Substitutions in a minibinder against a Bacillales terminase

The binder covered a largely helical surface of a terminase from Bacillales, in a sequence that may represent only one domain. That surface combined acidic and basic side chains with a patch of methionines and isoleucines. The binder, a 66-residue miniprotein, lay against it with two helices.

Target sequence: MEKTNFEKLKIQLLSRIDTDDLLEVKKVNDLIRLHELDAECDTVIDRDGISITIENGKQKFIKSHPSMNEKMKINAQKIALEKSIKFKLKATPAPASTSVEDKQKRGSLI

Starting binder: GEEEEDDILDIYYNRLLQAFEGVFVALAREGDENDEANNQAMQQYWKAYRRAKREFLRALREEEED

This is the structural model for those sequences.
Amino acid sequence: MEKTNFEKLKIQLLSRIDTDDLLEVKKVNDLIRLHELDAECDTVIDRDGISITIENGKQKFIKSHPSMNEKMKINAQKIALEKSIKFKLKATPAPASTSVEDKQKRGSLI
Amino acid sequence: GEEEEDDILDIYYNRLLQAFEGVFVALAREGDENDEANNQAMQQYWKAYRRAKREFLRALREEEED
């Protein structure tokens, strides 16, 4: 199920790049892999909880699940990769409160 | 009306990014150790992130079908 969703995301991303540029296609594939790894972290955290309890004698401490830190690293890589991808501009209507320039920034965030 | 329509996937993706930013800020602010109150706050951010992700993935599936 999650792989089917990421195939659809891949199709969406590929429609926004020049698919004759094989470097851009590779970047999209790499981005999809990062989304897959991110989803694996989500699965582990959903199963184990967002934190772990560490007992030291009679005291208990709560620490973030190690996969939360992994998600931070993955998210940073996703952002960097998204910024390196040369997305085509889509002709979409401006939102009610923002200008066309803001739409271009929103497009870059993808 | 006169409202312009954005790509619905971009809207949900931006909401997902904002929800995860809440998780990221909360984690960075609390560091490695949390008490129960900090854990409850982190849980709320995590729940919001997971909801936003389910909504994005649902929108991704529904966008295709018609």

All structures were predicted, and each effect described here came from a computed assessment of the interface, not from measurement. Every round applied substitutions to the binder in the best design so far and was judged against that design.

In round 1, for the p.Tyr49His variant, predicted affinity fell sharply. The binder's Tyr49, on the second helix, had hydrogen bonded to target Asp38, Asp42 and Lys71 while resting against the last two. With histidine, no reliable binding arrangement emerged. The shorter side chain probably could not bridge those charged groups, and tyrosine was retained.

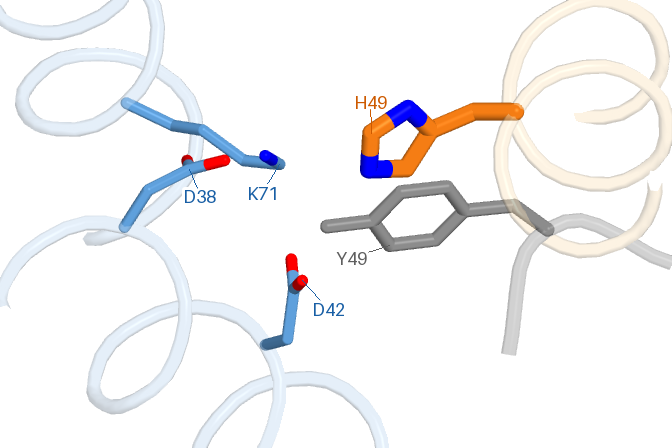
The p.Tyr49His site with target Asp38, Asp42 and Lys71, with the old side chain gray, the new one orange and target residues blue. These views use one predicted model apiece and draw its polar contacts as dashes; a bond that most other predictions lack is treated as absent in the text.

Round 2 evaluated p.Leu17Ala for its predicted effect on binding, and the call was neutral. Neither side chain at this first-helix position held a lasting contact with the target, so trimming it apparently cost little. Binder Tyr13 gained a hydrogen bond to target His35, but the variant was not kept.

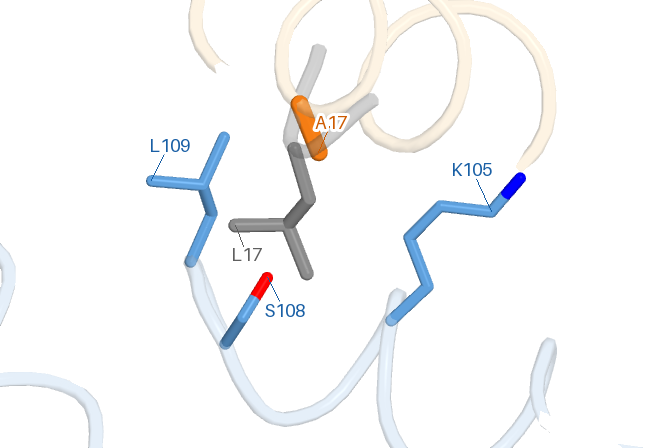
The p.Leu17Ala site with target Lys105, Ser108 and Leu109.

Honestly, the p.Phe24Gln mutant of round 3 looked like an improvement in the prediction. Phenylalanine on the first helix had leaned on target Met72, and glutamine did the same. An aromatic ring was evidently dispensable here, though the contacts did not explain the gain. This became the best design so far.

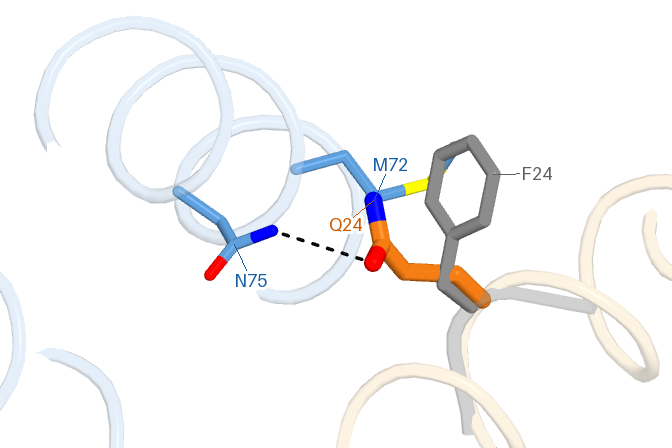
The p.Phe24Gln site with target Met72 and Asn75.

For p.Leu17Arg/p.Leu27Tyr/p.Asn39His in round 4, modelled affinity rose. Binder position 17 went from grazing target Asn75 to a salt bridge with target Glu82. Tyr27 kept the leucine's contacts with target Met68 and Met72, extended to target Ser64 and Asn69, and hydrogen bonded to the latter. On the second helix, His39 preserved a hydrogen bond to target Ser51 and added packing against target Ile50. Broader coverage plausibly helped, but no substitution could be credited alone. All three were carried forward.

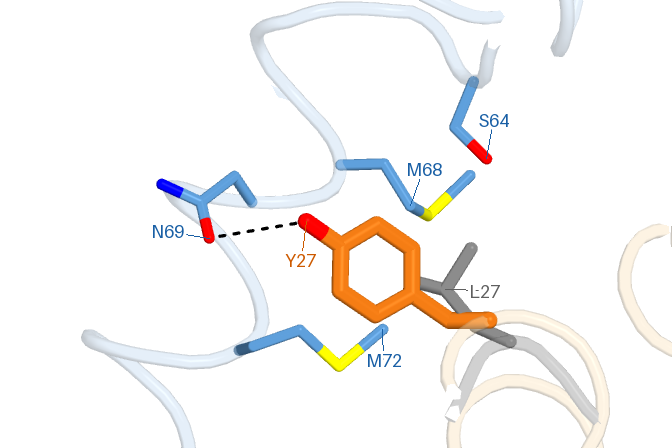
The p.Leu27Tyr site with target Ser64, Met68, Asn69 and Met72.

Round 5 assessed p.Glu36Arg/p.Leu57Asp/p.Glu63Val, and the computed verdict on binding was favorable. Binder position 36 had no stable contact before or after, and position 63, in the tail, only brushed the target. Asp57 traded leucine's packing on target Asn5 for a main-chain hydrogen bond to it. Binder Arg61 gained a similar bond to target Lys8, while binder Lys53 lost its salt bridges to target Asp38 and Asp42. The source of the gain was unclear, and the set was adopted whole.

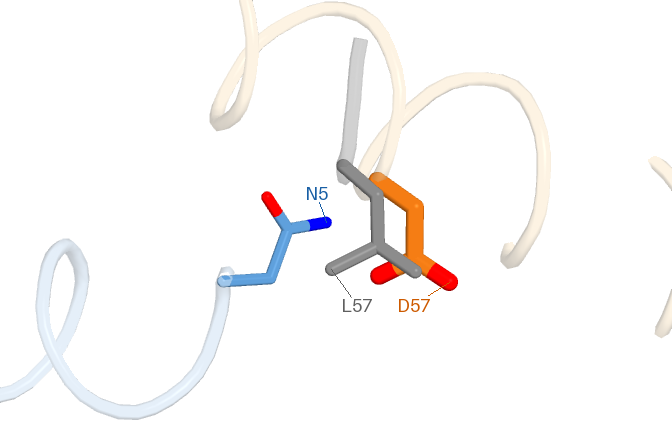
The p.Leu57Asp site with target Asn5.

In round 6, p.Gln40Arg/p.Trp46Tyr/p.Lys53Phe looked like a wash for predicted binding. Of these second-helix positions, 40 stayed out of steady contact. Tyr46 kept tryptophan's packing on target Ile45, Ile50 and Met68, lost target Lys71, and hydrogen bonded to target Asp42 instead of Asp46. Phe53 settled against target Thr4 and Phe6, where lysine had only skimmed target Asp42. Gains and losses may have balanced, and none of the three was kept.

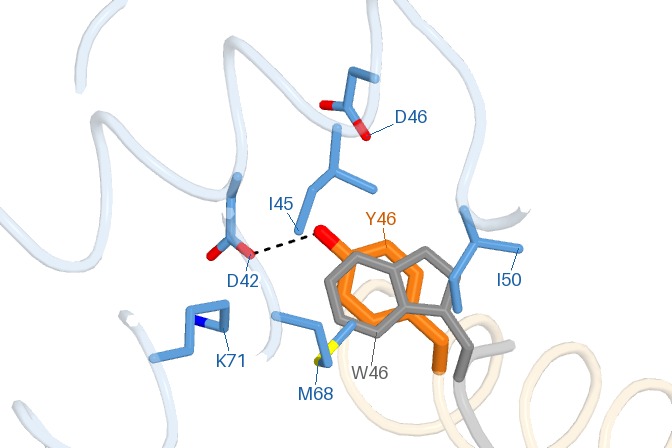
The p.Trp46Tyr site with target Asp42, Ile45, Asp46, Ile50, Met68 and Lys71.

For the p.Gly31Gln variant in round 7, expected affinity dropped steeply. The binder's Gly31, at the end of the first helix, had made no regular contact with the target, yet the variant could not be placed with confidence. The contacts offered no explanation, and the variant was set aside.

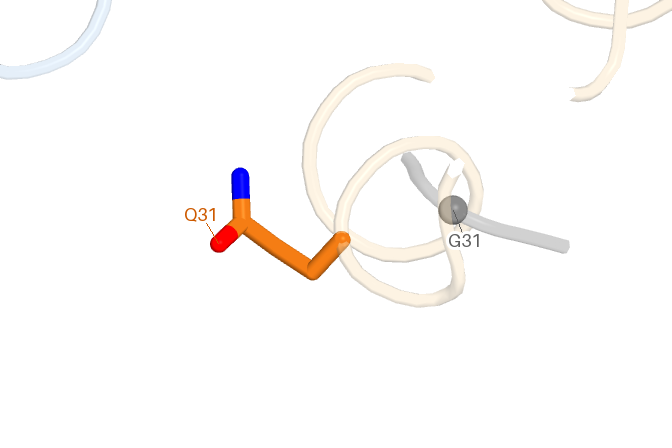
The p.Gly31Gln variant laid onto the earlier design's pose, with no target residue near enough to draw.

Round 8 tested p.Asp10Tyr/p.Phe20Tyr/p.Tyr49Phe, and the prediction for binding was strongly unfavorable. On the first helix, Asp10 had formed a salt bridge with target Arg16 and contacted target Ser108 and Leu109, all of which tyrosine lost. Tyr20 kept phenylalanine's contacts with target Lys71 and Asn75 but left target Met72. Phe49, lacking a hydroxyl, lost the hydrogen bonds to target Asp42 and Lys71 and merely rested on the lysine. The binder shifted, perhaps because polar anchors on both helices went at once. The set was rejected.

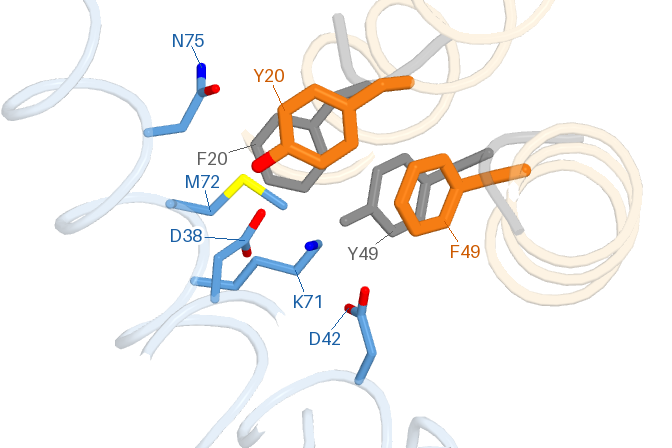
The p.Phe20Tyr and p.Tyr49Phe sites with target Asp38, Asp42, Lys71, Met72 and Asn75.

The p.Asp6Glu/p.Asp10Val/p.Gln24Pro/p.Glu30Arg mutant of round 9 looked like a long step backward in the model. Along the first helix, position 6 lost its faint contact with target Gln12 and Arg16, and Val10 could not replace the salt bridge to that arginine. Pro24 lost target Met72, and Arg30 gave up glutamate's hydrogen bonds to target Ser64. The binder moved again. Proline tends to disrupt helices, which may have compounded these losses, but the causes could not be separated and nothing was retained.

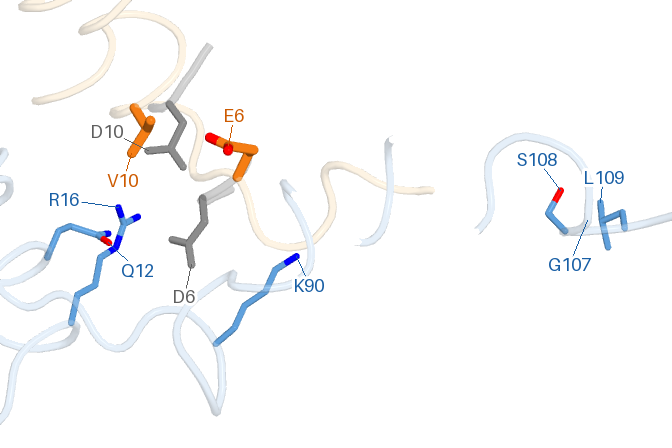
The p.Asp10Val and p.Asp6Glu sites with target Gln12, Arg16, Lys90, Gly107, Ser108 and Leu109.

For p.Gly31Gln/p.Asp35Thr/p.Gln44Arg/p.Arg61Ala in round 10, predicted affinity rose. Gln31 now lightly touched target Ser64, while binder positions 35, in the connecting loop, and 44, on the second helix, remained without stable contacts. Ala61 kept arginine's hydrogen bond to target Lys8, which used the binder's main chain. Binder Asp7 gained a salt bridge to target Lys90. These small changes did not clearly explain the gain, but they showed that the penalty for Gln31 in round 7 depended on context. All four entered the best design so far.

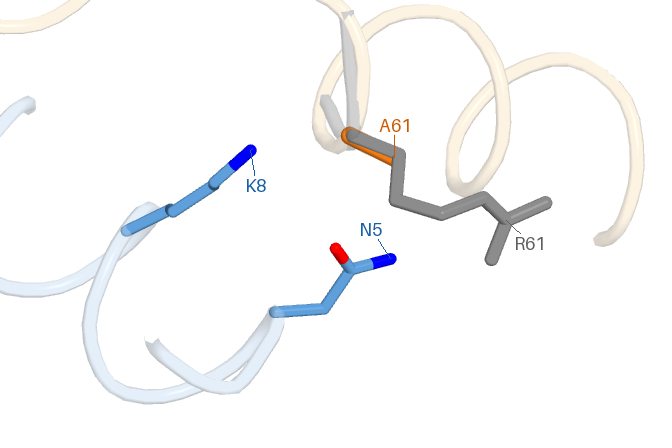
The p.Arg61Ala site with target Asn5 and Lys8.

Round 11 examined p.Lys53Phe alone, and the call on modelled binding was neutral. The ring again lay against target Thr4 and Phe6, replacing a marginal contact with target Asp42, while binder Leu60 lost its packing on target Lys8. The added nonpolar contact brought no net benefit, so lysine stayed.

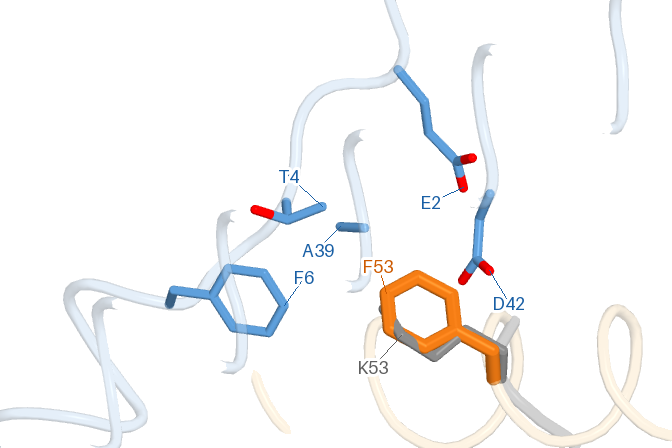
The p.Lys53Phe site with target Glu2, Thr4, Phe6, Ala39 and Asp42.

Honestly, p.Tyr13Leu/p.Val23Leu/p.Asp57Asn in round 12 looked much like its parent in predicted binding. Leu13 lost tyrosine's packing on target His35 and Glu82 and its hydrogen bond to the glutamate. Leu23, also on the first helix, reached target Met68, which valine had only grazed. Asn57 preserved the main-chain bond to target Asn5. Either Tyr13 mattered little or other changes compensated. The set was not adopted.

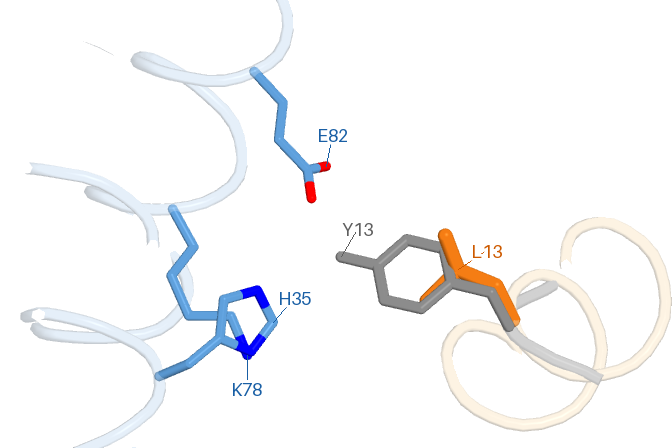
The p.Tyr13Leu site with target His35, Lys78 and Glu82.

For the p.Leu60Asp variant in round 13, computed affinity fell. Late in the second helix, leucine had nestled against target Asn5, Lys8 and Leu9. Aspartate instead touched target Phe6 and Lys8 and hydrogen bonded to the target backbone at Lys8 and Leu9, while binder Ala61 lost its bond to target Lys8. The new bonds probably did not repay the cost of putting a charge in a partly nonpolar site. Leucine remained.

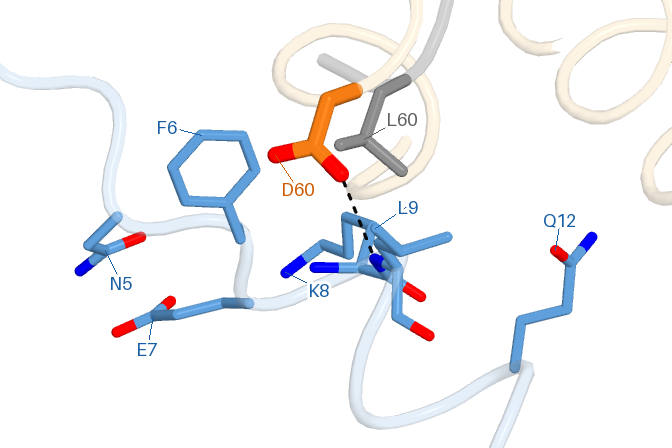
The p.Leu60Asp site with target Asn5, Phe6, Glu7, Lys8, Leu9 and Gln12.

Round 14 evaluated p.Gln24Arg/p.Met42Gln/p.Val63Ala, and the predicted effect was neutral. Arg24 lay on target Met72 as glutamine had, suggesting that the carbon portion of a long polar side chain sufficed. On the second helix, Gln42 exchanged methionine's packing on target Met68 for a hydrogen bond to target Ser64. Binder position 63 remained peripheral. None was carried forward.

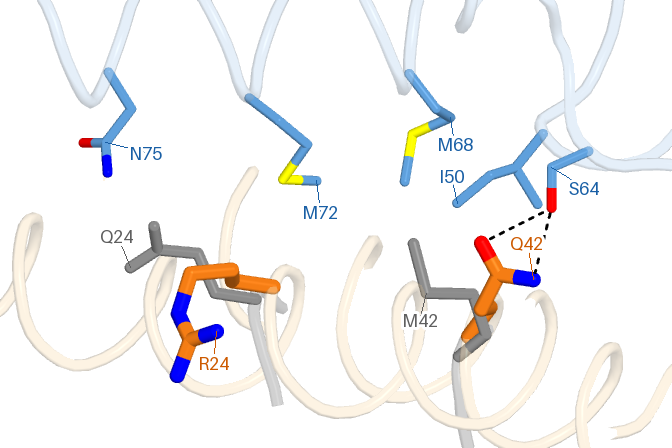
The p.Met42Gln and p.Gln24Arg sites with target Ile50, Ser64, Met68, Met72 and Asn75.

In round 15, p.Tyr27Phe/p.Tyr49His/p.Asp57His looked like a step backward for expected affinity. Phe27 covered the same target residues as tyrosine, and His57 kept the main-chain bond to target Asn5. His49, however, lost tyrosine's hydrogen bonds to target Asp42 and Lys71 and scarcely reached the lysine. Given round 1, it was the likeliest cause, although the decline was smaller here. The variant was dropped.

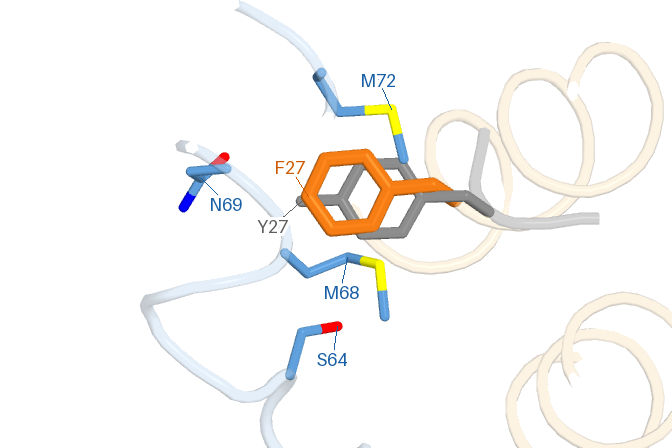
The p.Tyr27Phe site with target Ser64, Met68, Asn69 and Met72.

For p.Asp6Pro/p.Asp7Ser/p.Arg50Ile/p.Ala61Glu in round 16, predicted affinity stayed level. Pro6 lost only glancing contacts, but Ser7 gave up the salt bridge to target Lys90, and Ile50 on the binder's second helix lost arginine's bridges to target Asp42 and Asp46. Glu61 kept the main-chain bond to target Lys8. Binder Lys53 picked up a salt bridge to target Asp42, possibly covering for the arginine. The best design so far stood.

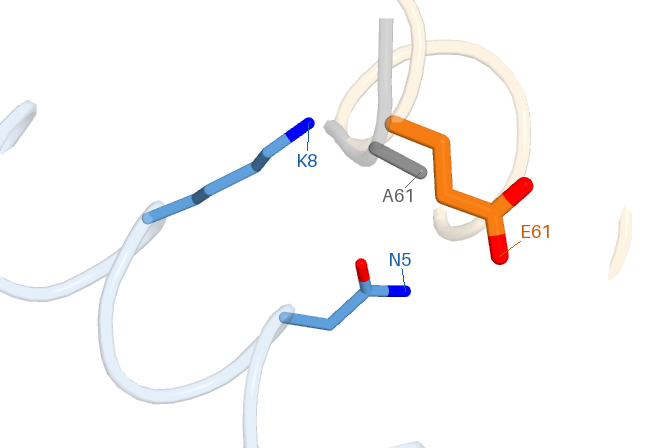
The p.Ala61Glu site with target Asn5 and Lys8.

Round 17 assessed p.Trp46Tyr alone, and the computed verdict was neutral. As in round 6, tyrosine held target Ile45, Ile50 and Met68, hydrogen bonded to target Asp42 and lost target Lys71. Either aromatic side chain seemed able to cover this nonpolar patch, and tryptophan was retained.

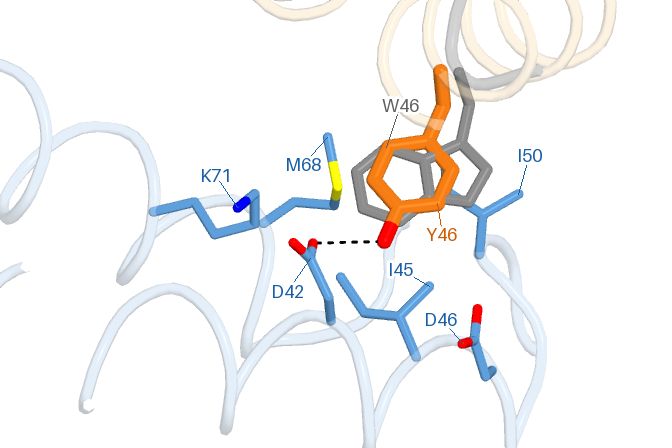
The p.Trp46Tyr site with target Asp42, Ile45, Asp46, Ile50, Met68 and Lys71.

The p.Asp7Glu/p.Tyr27Phe/p.Glu65Asp mutant of round 18 looked like a wash in the prediction. Glu7 lost the salt bridge to target Lys90 and only brushed target Glu101 and Asp102. In the binder's tail, Asp65 formed a salt bridge with target Lys8, which glutamate had hardly reached. Phe27 again matched tyrosine's packing, suggesting that the ring mattered more than the hydroxyl. The set was not kept.

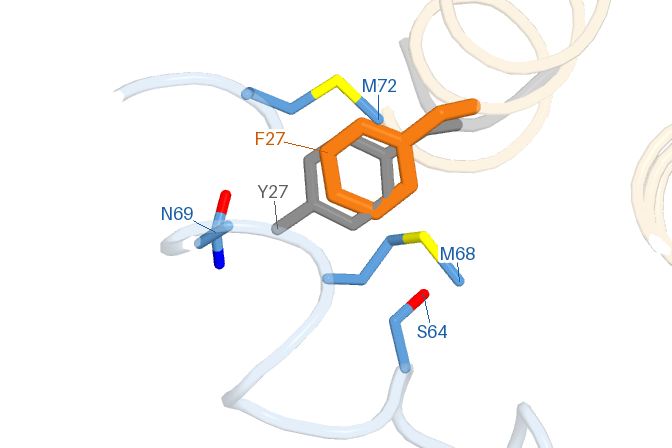
The p.Tyr27Phe site with target Ser64, Met68, Asn69 and Met72.

For p.Glu65Asp alone in round 19, modelled affinity held level. The salt bridge to target Lys8 again replaced a slight contact, and binder Val63 gained a main-chain bond to the same lysine. A charge pair on a presumably mobile tail may be worth little, and glutamate stayed.

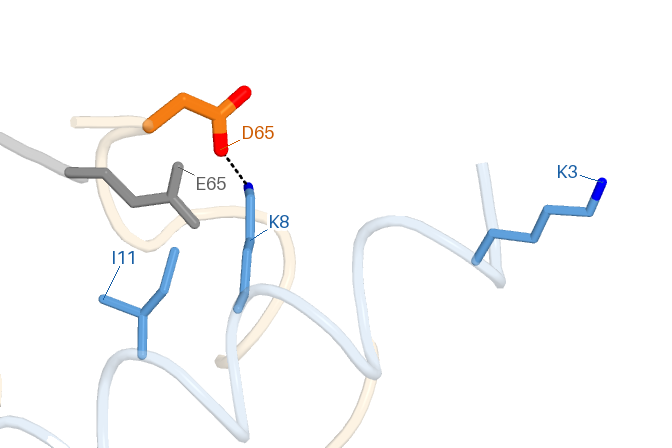
The p.Glu65Asp site with target Lys3, Lys8 and Ile11.

The best design overall came from round 10 and combined the substitutions of rounds 3, 4, 5 and 10. It was predicted to bind far better than the starting binder, with a confidently modelled interface.

Final binder: GEEEEDDILDIYYNRLRQAFEGVQVAYAREQDENTRANHQAMQRYWKAYRRAKREFDRALAEVEED

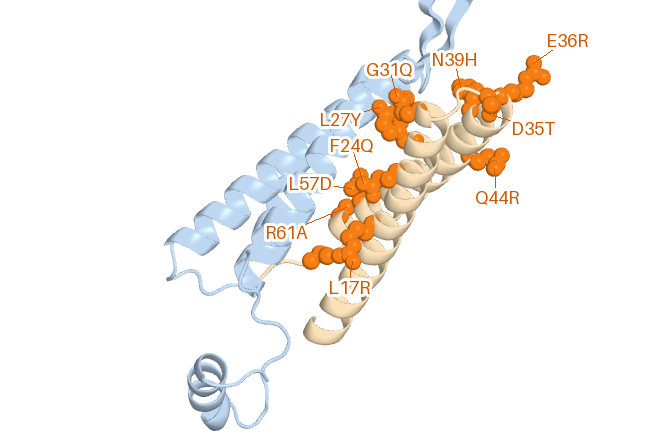
The whole final complex, with the target pale blue, the binder pale orange and side chains that differ from the start as orange spheres.

For this target, the predictions most clearly favored tyrosine at binder position 49, bridging target Asp42 and Lys71, and a nonpolar leucine at position 60, against target Asn5, Lys8 and Leu9. They also supported aromatic side chains at binder position 46, over target Ile45, Ile50 and Met68, and at position 27, over target Met68 and Met72. A long polar side chain suited binder position 24. Binder Asp10, paired with target Arg16, and Phe20, against target Lys71, Met72 and Asn75, looked worth preserving, although neither was tested alone.

The predictions argued against histidine at binder position 49 and aspartate at 60 and, less directly, against removing the hydroxyl at 49, the acid at 10, or the helix-compatible side chain at 24 in favor of proline. Glutamine at binder position 31 was favored only alongside other changes. Extra packing at position 53 and an extra salt bridge in the tail brought no predicted gain.